# Reading a nanobody interface on Avipoxvirus FPV003/FPV258

The target was the putative C-type lectin protein FPV003/FPV258 from Avipoxvirus.

Target sequence: MKSLILIAMLLMLDCANSLNCRGPYTSYNNKCIWVNRLDKMHHKKTYSEASTTCLITFPMGTLARRSLIDNEKDMKFISKFGMGQSLWIRDDKKPEVGKCAYTDGKTFGFSPCNATYGFVCID

Starting nanobody binder, numbered sequentially along its chain: EVQLVESGGGLVQPGGSLRLSCAASGFTFDKHPMSWVRQAPGKGLEWVATISHDSKYIDYVDSVKGRFTISRDNAKKSLYLQMNSLRAEDTAVYYCAKIDEDDPDRFYRGQGTLVTVSS

Predicted complex (target, then binder):
């Protein structure tokens, strides 16, 4: 009983940290990550729409930067929950005009920004 | 059934001010966070600001902090953006936005209101 009050206070402190994830975000590998839920067959988005969705979902995040997720643990997580489909991300390198970065959880690539994909947000 | 109607845009000189309004209907406005987003000509959408349902949490993109103020009136089902010290780079179509509760991968927006900052 008294421990629940302390736990609730600790959770309030953790809500100020990125590790206590809110909204659609899941805590994984020391970050709050949201992979578009493809098993629900929600609307796929252009790059601009996906980027905006990350930014306006409360709490706010951004499309995942390649350098942050380019490791074995994160790529396996992304591949599993993205079901191998193409997902918008941000790249550290500027692609050609009109091209945007994506991953399928195994590789990285670039596609026309008006293509419609799922996406990965990081908070 | 969700409807969002933006208004208040126009042509202003740099350093000027505008107040944008968004009339909301078709959902329980006082239970949802709301956002402003904008799209400059030939560019993608950019998030501007978000306000929680009770106005206790507010945040802005860095480029507008100190110049823009988001607010809401739950009784009137209205969202506002006070824009001061406007710059040429603030030129965009401004939209108010709501997250779809049943599909968090989607959001609703209106037709937008054009803000042009030009001397």

All structures and binding outcomes described here were computational predictions, and none was measured.

## The binder's loops against target Ile56, Thr57 and Lys45

Round 1 changed the binder's serine 35 to isoleucine, tyrosine 57 to asparagine, arginine 106 to tyrosine and phenylalanine 107 to leucine. Ser35 had rested on target Ile56, Tyr57 on target Phe58 and Met60, and Phe107 on target Thr52 and Ile56, while Arg106 grazed target Lys45. Predicted binding was reduced, and the variant could not be placed reliably. Removing two aromatic contacts may have contributed, but no substitution was isolated.

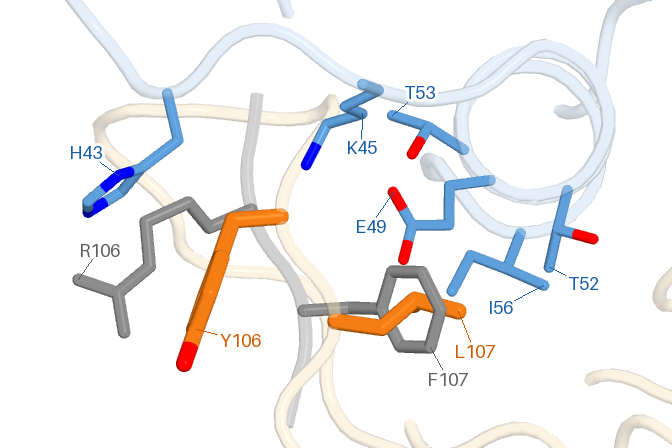
Phenylalanine 107 to leucine and arginine 106 to tyrosine are overlaid on the earlier pose, with old side chains gray, new ones orange and target residues, including Lys45, Thr52 and Ile56, blue. Here and below, any dashes link polar atoms that lie close in one sampled model; the discussion ignores those that don't recur across predictions.

Round 2 returned to the starting design and altered CDR3, the third binding loop: isoleucine 99 to asparagine, aspartate 103 to histidine, aspartate 105 to tyrosine and arginine 106 to tryptophan. Ile99 had touched target Thr57, Asp105 target Lys45 and Phe119, and Arg106 only the edge of that lysine; Asp103 had no lasting partner. The calculation disfavored the set. Without a dependable complex, the cause remained open.

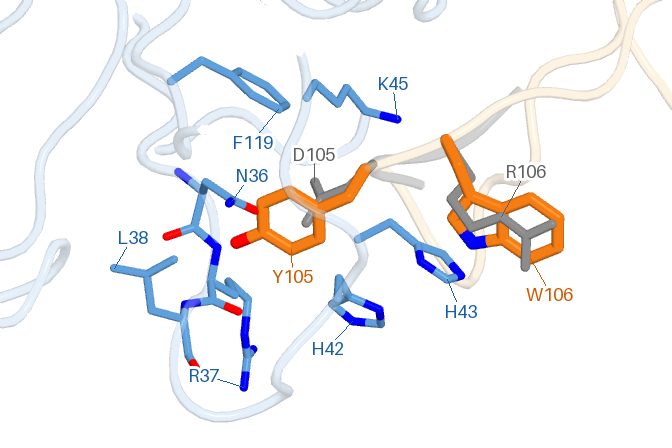
Aspartate 105 to tyrosine and arginine 106 to tryptophan are overlaid on the earlier pose near target Lys45 and Phe119.

Round 3 changed only aspartate 105 to phenylalanine. The aspartate had lain against target Phe119 and made a backbone hydrogen bond to target Lys45. Predicted binding was weaker, and the new contacts were uncertain. The ring may have been too bulky for the site.

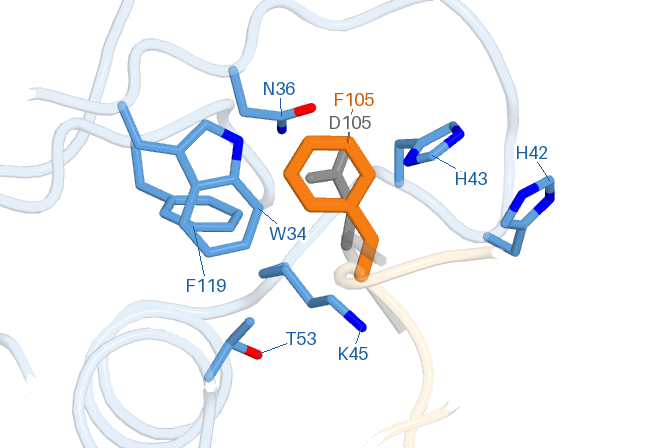
Aspartate 105 to phenylalanine is shown among target Trp34, Lys45 and Phe119.

Round 4 took isoleucine 99 to valine, shortening the side chain that met target Thr57. This was predicted to be damaging, and no trustworthy arrangement emerged. Valine keeps isoleucine's branching but has one carbon fewer, so it perhaps lacked the reach.

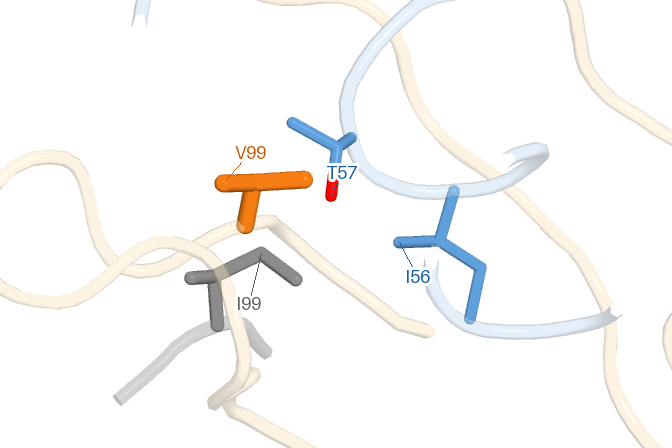
Isoleucine 99 to valine appears beside target Ile56 and Thr57.

Round 5 changed isoleucine 99 to leucine, at the same contact with target Thr57. The variant was inferior by the score, and its placement was unclear. Leucine is the same size but branches farther from the backbone, suggesting that shape mattered too.

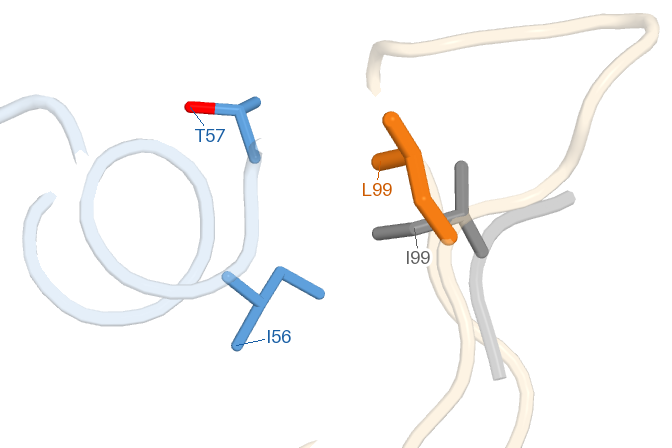
Isoleucine 99 to leucine appears beside target Ile56 and Thr57.

Round 6 combined aspartate 30 to asparagine, histidine 53 to tyrosine, isoleucine 99 to tryptophan and glutamate 101 to aspartate. Only Ile99 had held a steady contact, with target Thr57. Predicted binding was reduced, leaving the starting design as the running best. No reliable complex formed in the model; tryptophan at an already sensitive position was a plausible but unproven cause.

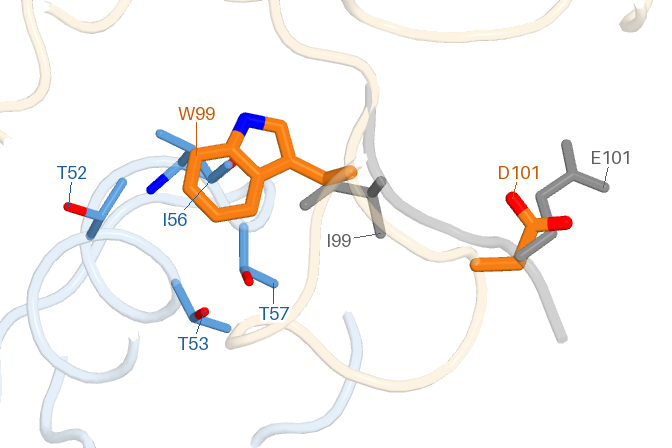
Isoleucine 99 to tryptophan and glutamate 101 to aspartate are overlaid on the earlier pose, with target Ile56 and Thr57.

## Target Met60 and the surface around Trp34 and His43

Round 7 changed aspartate 59 to tyrosine in CDR2, where the aspartate had leaned on target Met60. Predicted binding improved, and the variant became the running best. Tyr59 met the same methionine, whose nonpolar, sulfur-containing side chain probably suited an aromatic ring better than a charged carboxylate.

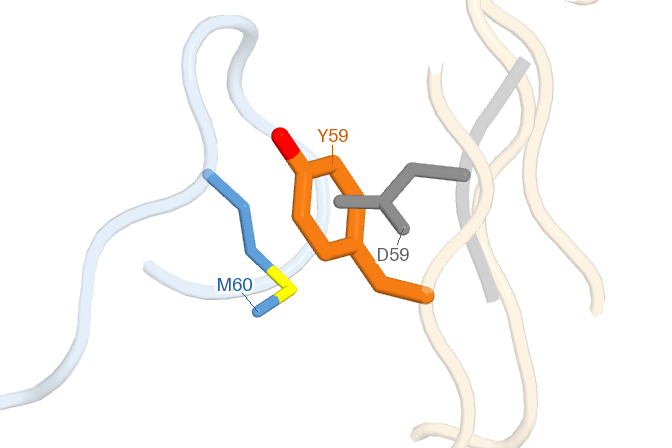
Aspartate 59 to tyrosine is shown with target Met60.

Round 8 took aspartate 105 to glutamate. In the running best, Asp105 touched target Trp34 and His43, hydrogen-bonded to target Asn36 and His43, and kept its backbone bond to target Lys45. The substitution was disfavored by the calculation. Its contacts could not be assigned, but since the charge was conserved, the extra length was the likely problem.

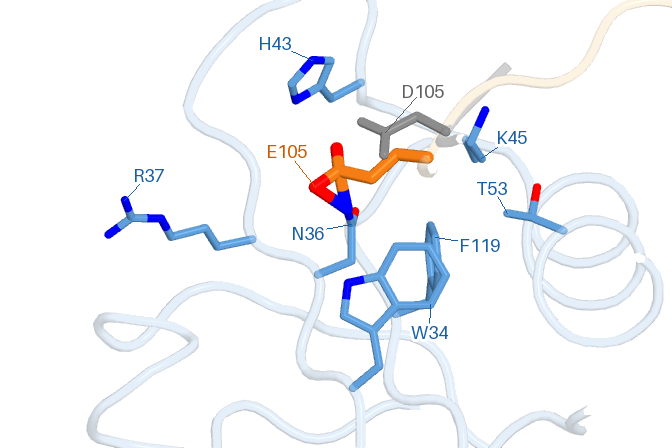
Aspartate 105 to glutamate is shown among target Trp34, Asn36, His43 and Lys45.

Round 9 changed serine 35 to phenylalanine, aspartate 105 to glutamine, arginine 106 to tyrosine and phenylalanine 107 to asparagine. Besides the Asp105 contacts just described, Ser35 had touched target Ile56, Arg106 target His42, and Phe107 target Thr52 and Ile56. Predicted binding was much weaker, with no credible docking. Crowding at 35 or 105 and loss of the ring at 107 were all possible causes.

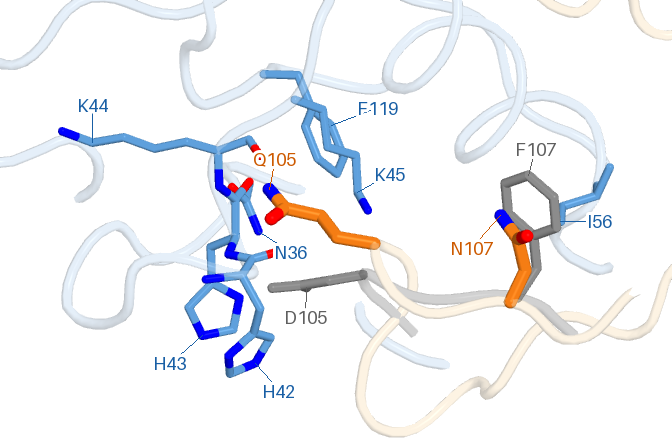
Aspartate 105 to glutamine and phenylalanine 107 to asparagine are overlaid on the earlier pose near target His43, Lys45 and Ile56.

Round 10 changed aspartate 105 to serine, at the position bonded to target Asn36, His43 and Lys45. This was predicted to be advantageous, and Ser105 joined Tyr59 in the running best. Only the backbone bond to target Lys45 remained, so the contacts did not explain the gain. A small, neutral side chain may have fitted more easily or avoided the cost of partly burying a charge.

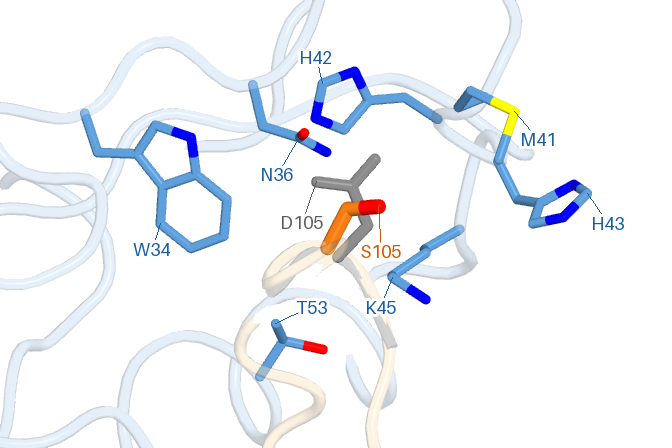
Aspartate 105 to serine is shown among target Trp34, Asn36, His43 and Lys45.

## Target Phe58, Met60 and His42

Round 11 combined proline 33 to leucine, serine 35 to asparagine, threonine 50 to serine and serine 105 to glycine. Pro33 had met target Phe58, Ser35 target Ile56 and Ser105 target Lys45, while Thr50 brushed target Leu55 and Ile56. The combination was inferior by the score and was dropped. Positions 33, 35 and 105 kept their partners, and Ser50 skimmed target Leu55 and Met60. Binder Ser52 and Tyr57 lost contact with target Phe58, which may have contributed.

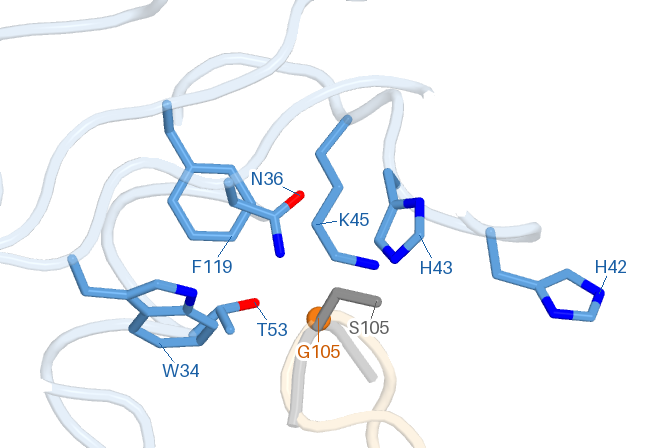
Serine 105 to glycine is shown near target Trp34, Lys45 and Phe119.

Round 12 changed tyrosine 59 to aspartate, at the contact with target Met60. Predicted binding was greatly reduced, and the binder no longer had a well-defined placement. This reversal of round 7 supported the inference that the methionine favored a ring over a charge, and Tyr59 stayed.

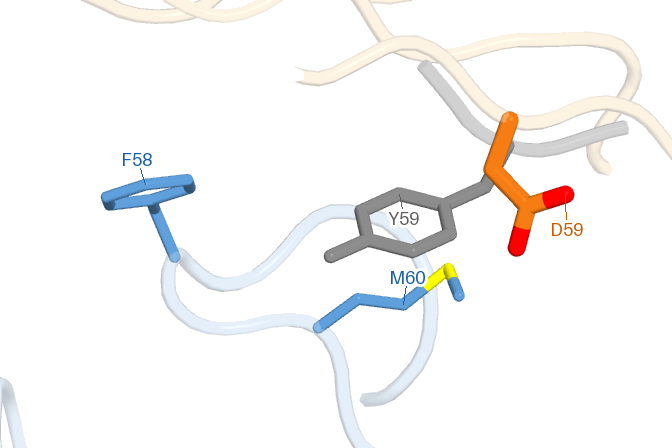
Tyrosine 59 to aspartate appears with target Phe58 and Met60.

Round 13 took aspartate 103 to leucine in CDR3, where the aspartate had only grazed target His42. The calculation strongly disfavored it and gave no dependable complex. So faint a contact did not explain the loss, although the aspartate may have supported the loop's shape or suited its polar surroundings.

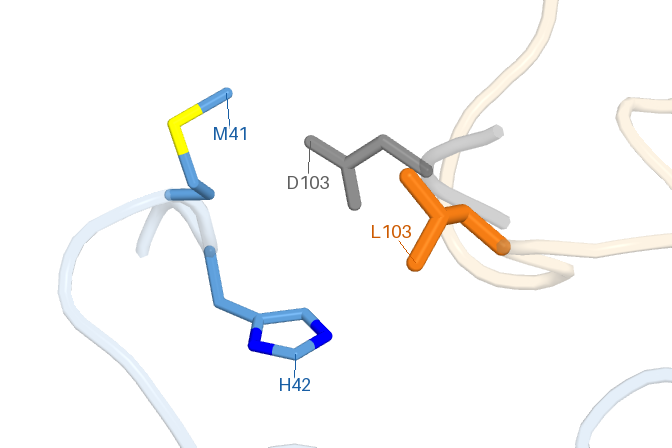
Aspartate 103 to leucine is overlaid on the earlier pose beside target Met41 and His42.

Round 14 changed proline 33 to tyrosine, tyrosine 57 to proline, glutamate 101 to aspartate and arginine 106 to tyrosine. Pro33 and Tyr57 had both rested on target Phe58, Glu101 had no regular partner, and Arg106 brushed target Lys45. Predicted binding was stronger, and all four entered the running best.

Tyr33 now lay against target Phe58, which binder Pro57 and Ser52 did not steadily touch. Asp101 remained free, and Tyr106 just reached target Lys45. Elsewhere, binder Trp47 gained contact with target Ile56, and binder Pro104 a backbone hydrogen bond to target Thr57. The interface may have settled more snugly, but no single substitution could be credited.

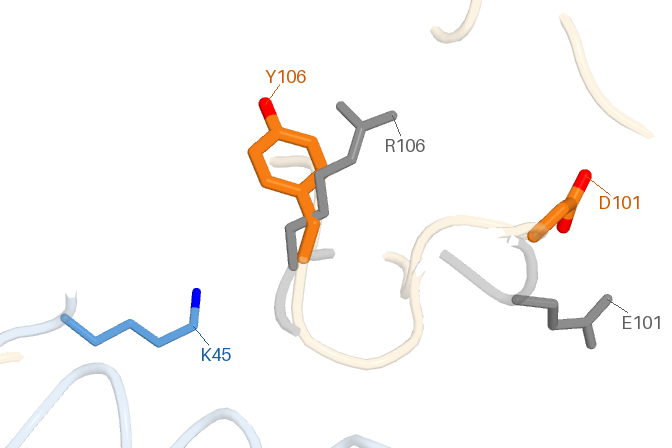
Arginine 106 to tyrosine and glutamate 101 to aspartate are shown with target Lys45.

## CDR3 beside target Trp34, Lys45 and Phe119

Round 15 changed serine 105 to leucine. By now the serine nestled against target Trp34 and Phe119 while keeping its backbone bond to target Lys45. The substitution was predicted to be highly damaging. Leucine kept those contacts and added target Asn36 and His43, but binder Val37 lost target Thr52. The extra bulk probably shifted the binder, so more local contact did not mean a better fit.

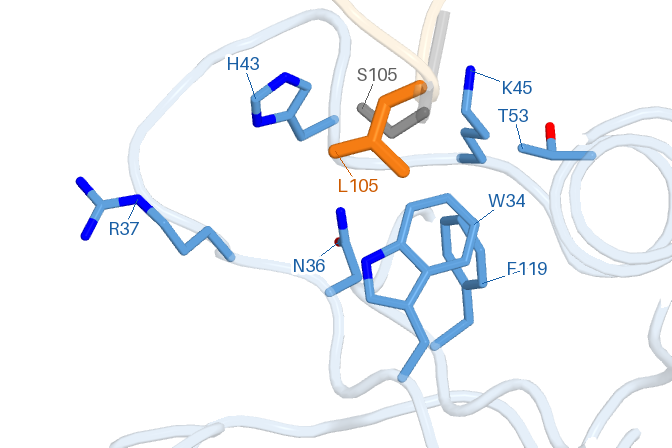
Serine 105 to leucine is shown among target Trp34, Asn36, His43 and Phe119.

Round 16 took tyrosine 106 to lysine, at a glancing contact with target Lys45. Predicted binding was reduced. That light contact persisted, while the binder's framework residues Val37 and Leu45 both parted from target Thr52. Placing a positive charge near the target's lysine may have been unfavorable.

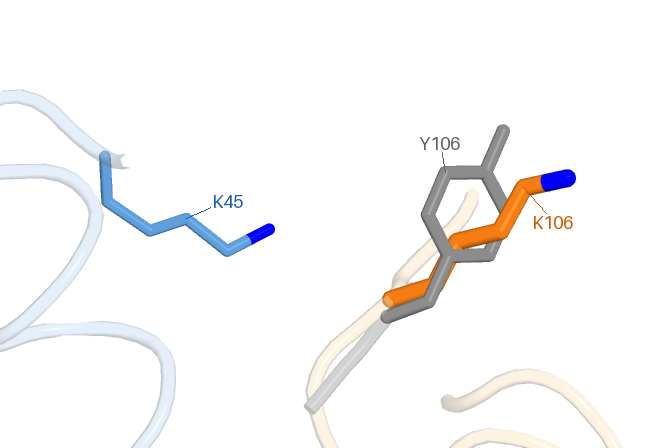
Tyrosine 106 to lysine appears beside target Lys45.

Round 17 changed serine 105 to glycine alone, removing the side chain that touched target Trp34 and Phe119. Predicted binding was weaker, so the serine stayed. Glycine kept only the backbone bond to target Lys45. It probably left too little against the two rings and may have loosened the loop.

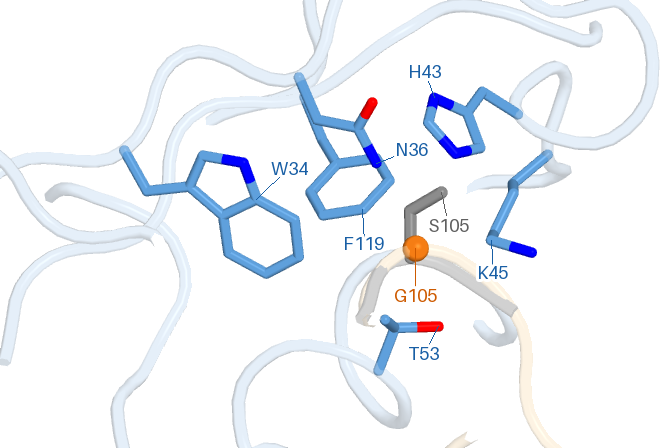
Serine 105 to glycine is shown with target Trp34, Lys45 and Phe119.

## The whole interface

The overall best design came from round 14. It carried Tyr33, Pro57, Tyr59, Asp101, Ser105 and Tyr106 and was far superior to the start by the score, although its modelled interface was only moderately confident.

Final sequence: EVQLVESGGGLVQPGGSLRLSCAASGFTFDKHYMSWVRQAPGKGLEWVATISHDSKPIYYVDSVKGRFTISRDNAKKSLYLQMNSLRAEDTAVYYCAKIDDDDPSYFYRGQGTLVTVSS

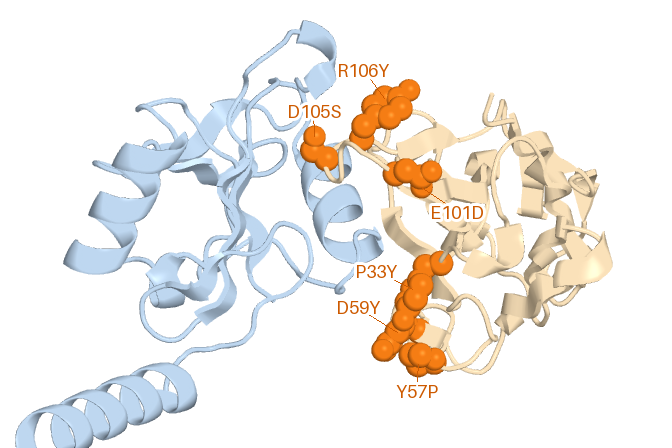
The final complex shows the target in pale blue, the binder in pale orange and side chains that differ from the start as orange spheres.

The predictions favored a largely nonpolar binder surface over the target's helical Thr52, Leu55 and Ile56, supplied by Ser35, Val37, Leu45, Trp47, Ile99 and Phe107. Binder Tyr59 covered target Met60 and Tyr33 covered target Phe58, though only Tyr59 was tested alone. Backbone hydrogen bonds linked binder Leu45, Pro104 and Ser105 to target Ser48, Thr57 and Lys45, respectively.

In CDR3, the calculation preferred isoleucine to its close relatives at 99, a small, neutral serine at 105, and aspartate at 103, which finally hydrogen-bonded to target His43. It disfavored aspartate at binder position 59, leucine at 103, lysine at 106, and either a larger side chain or none at 105.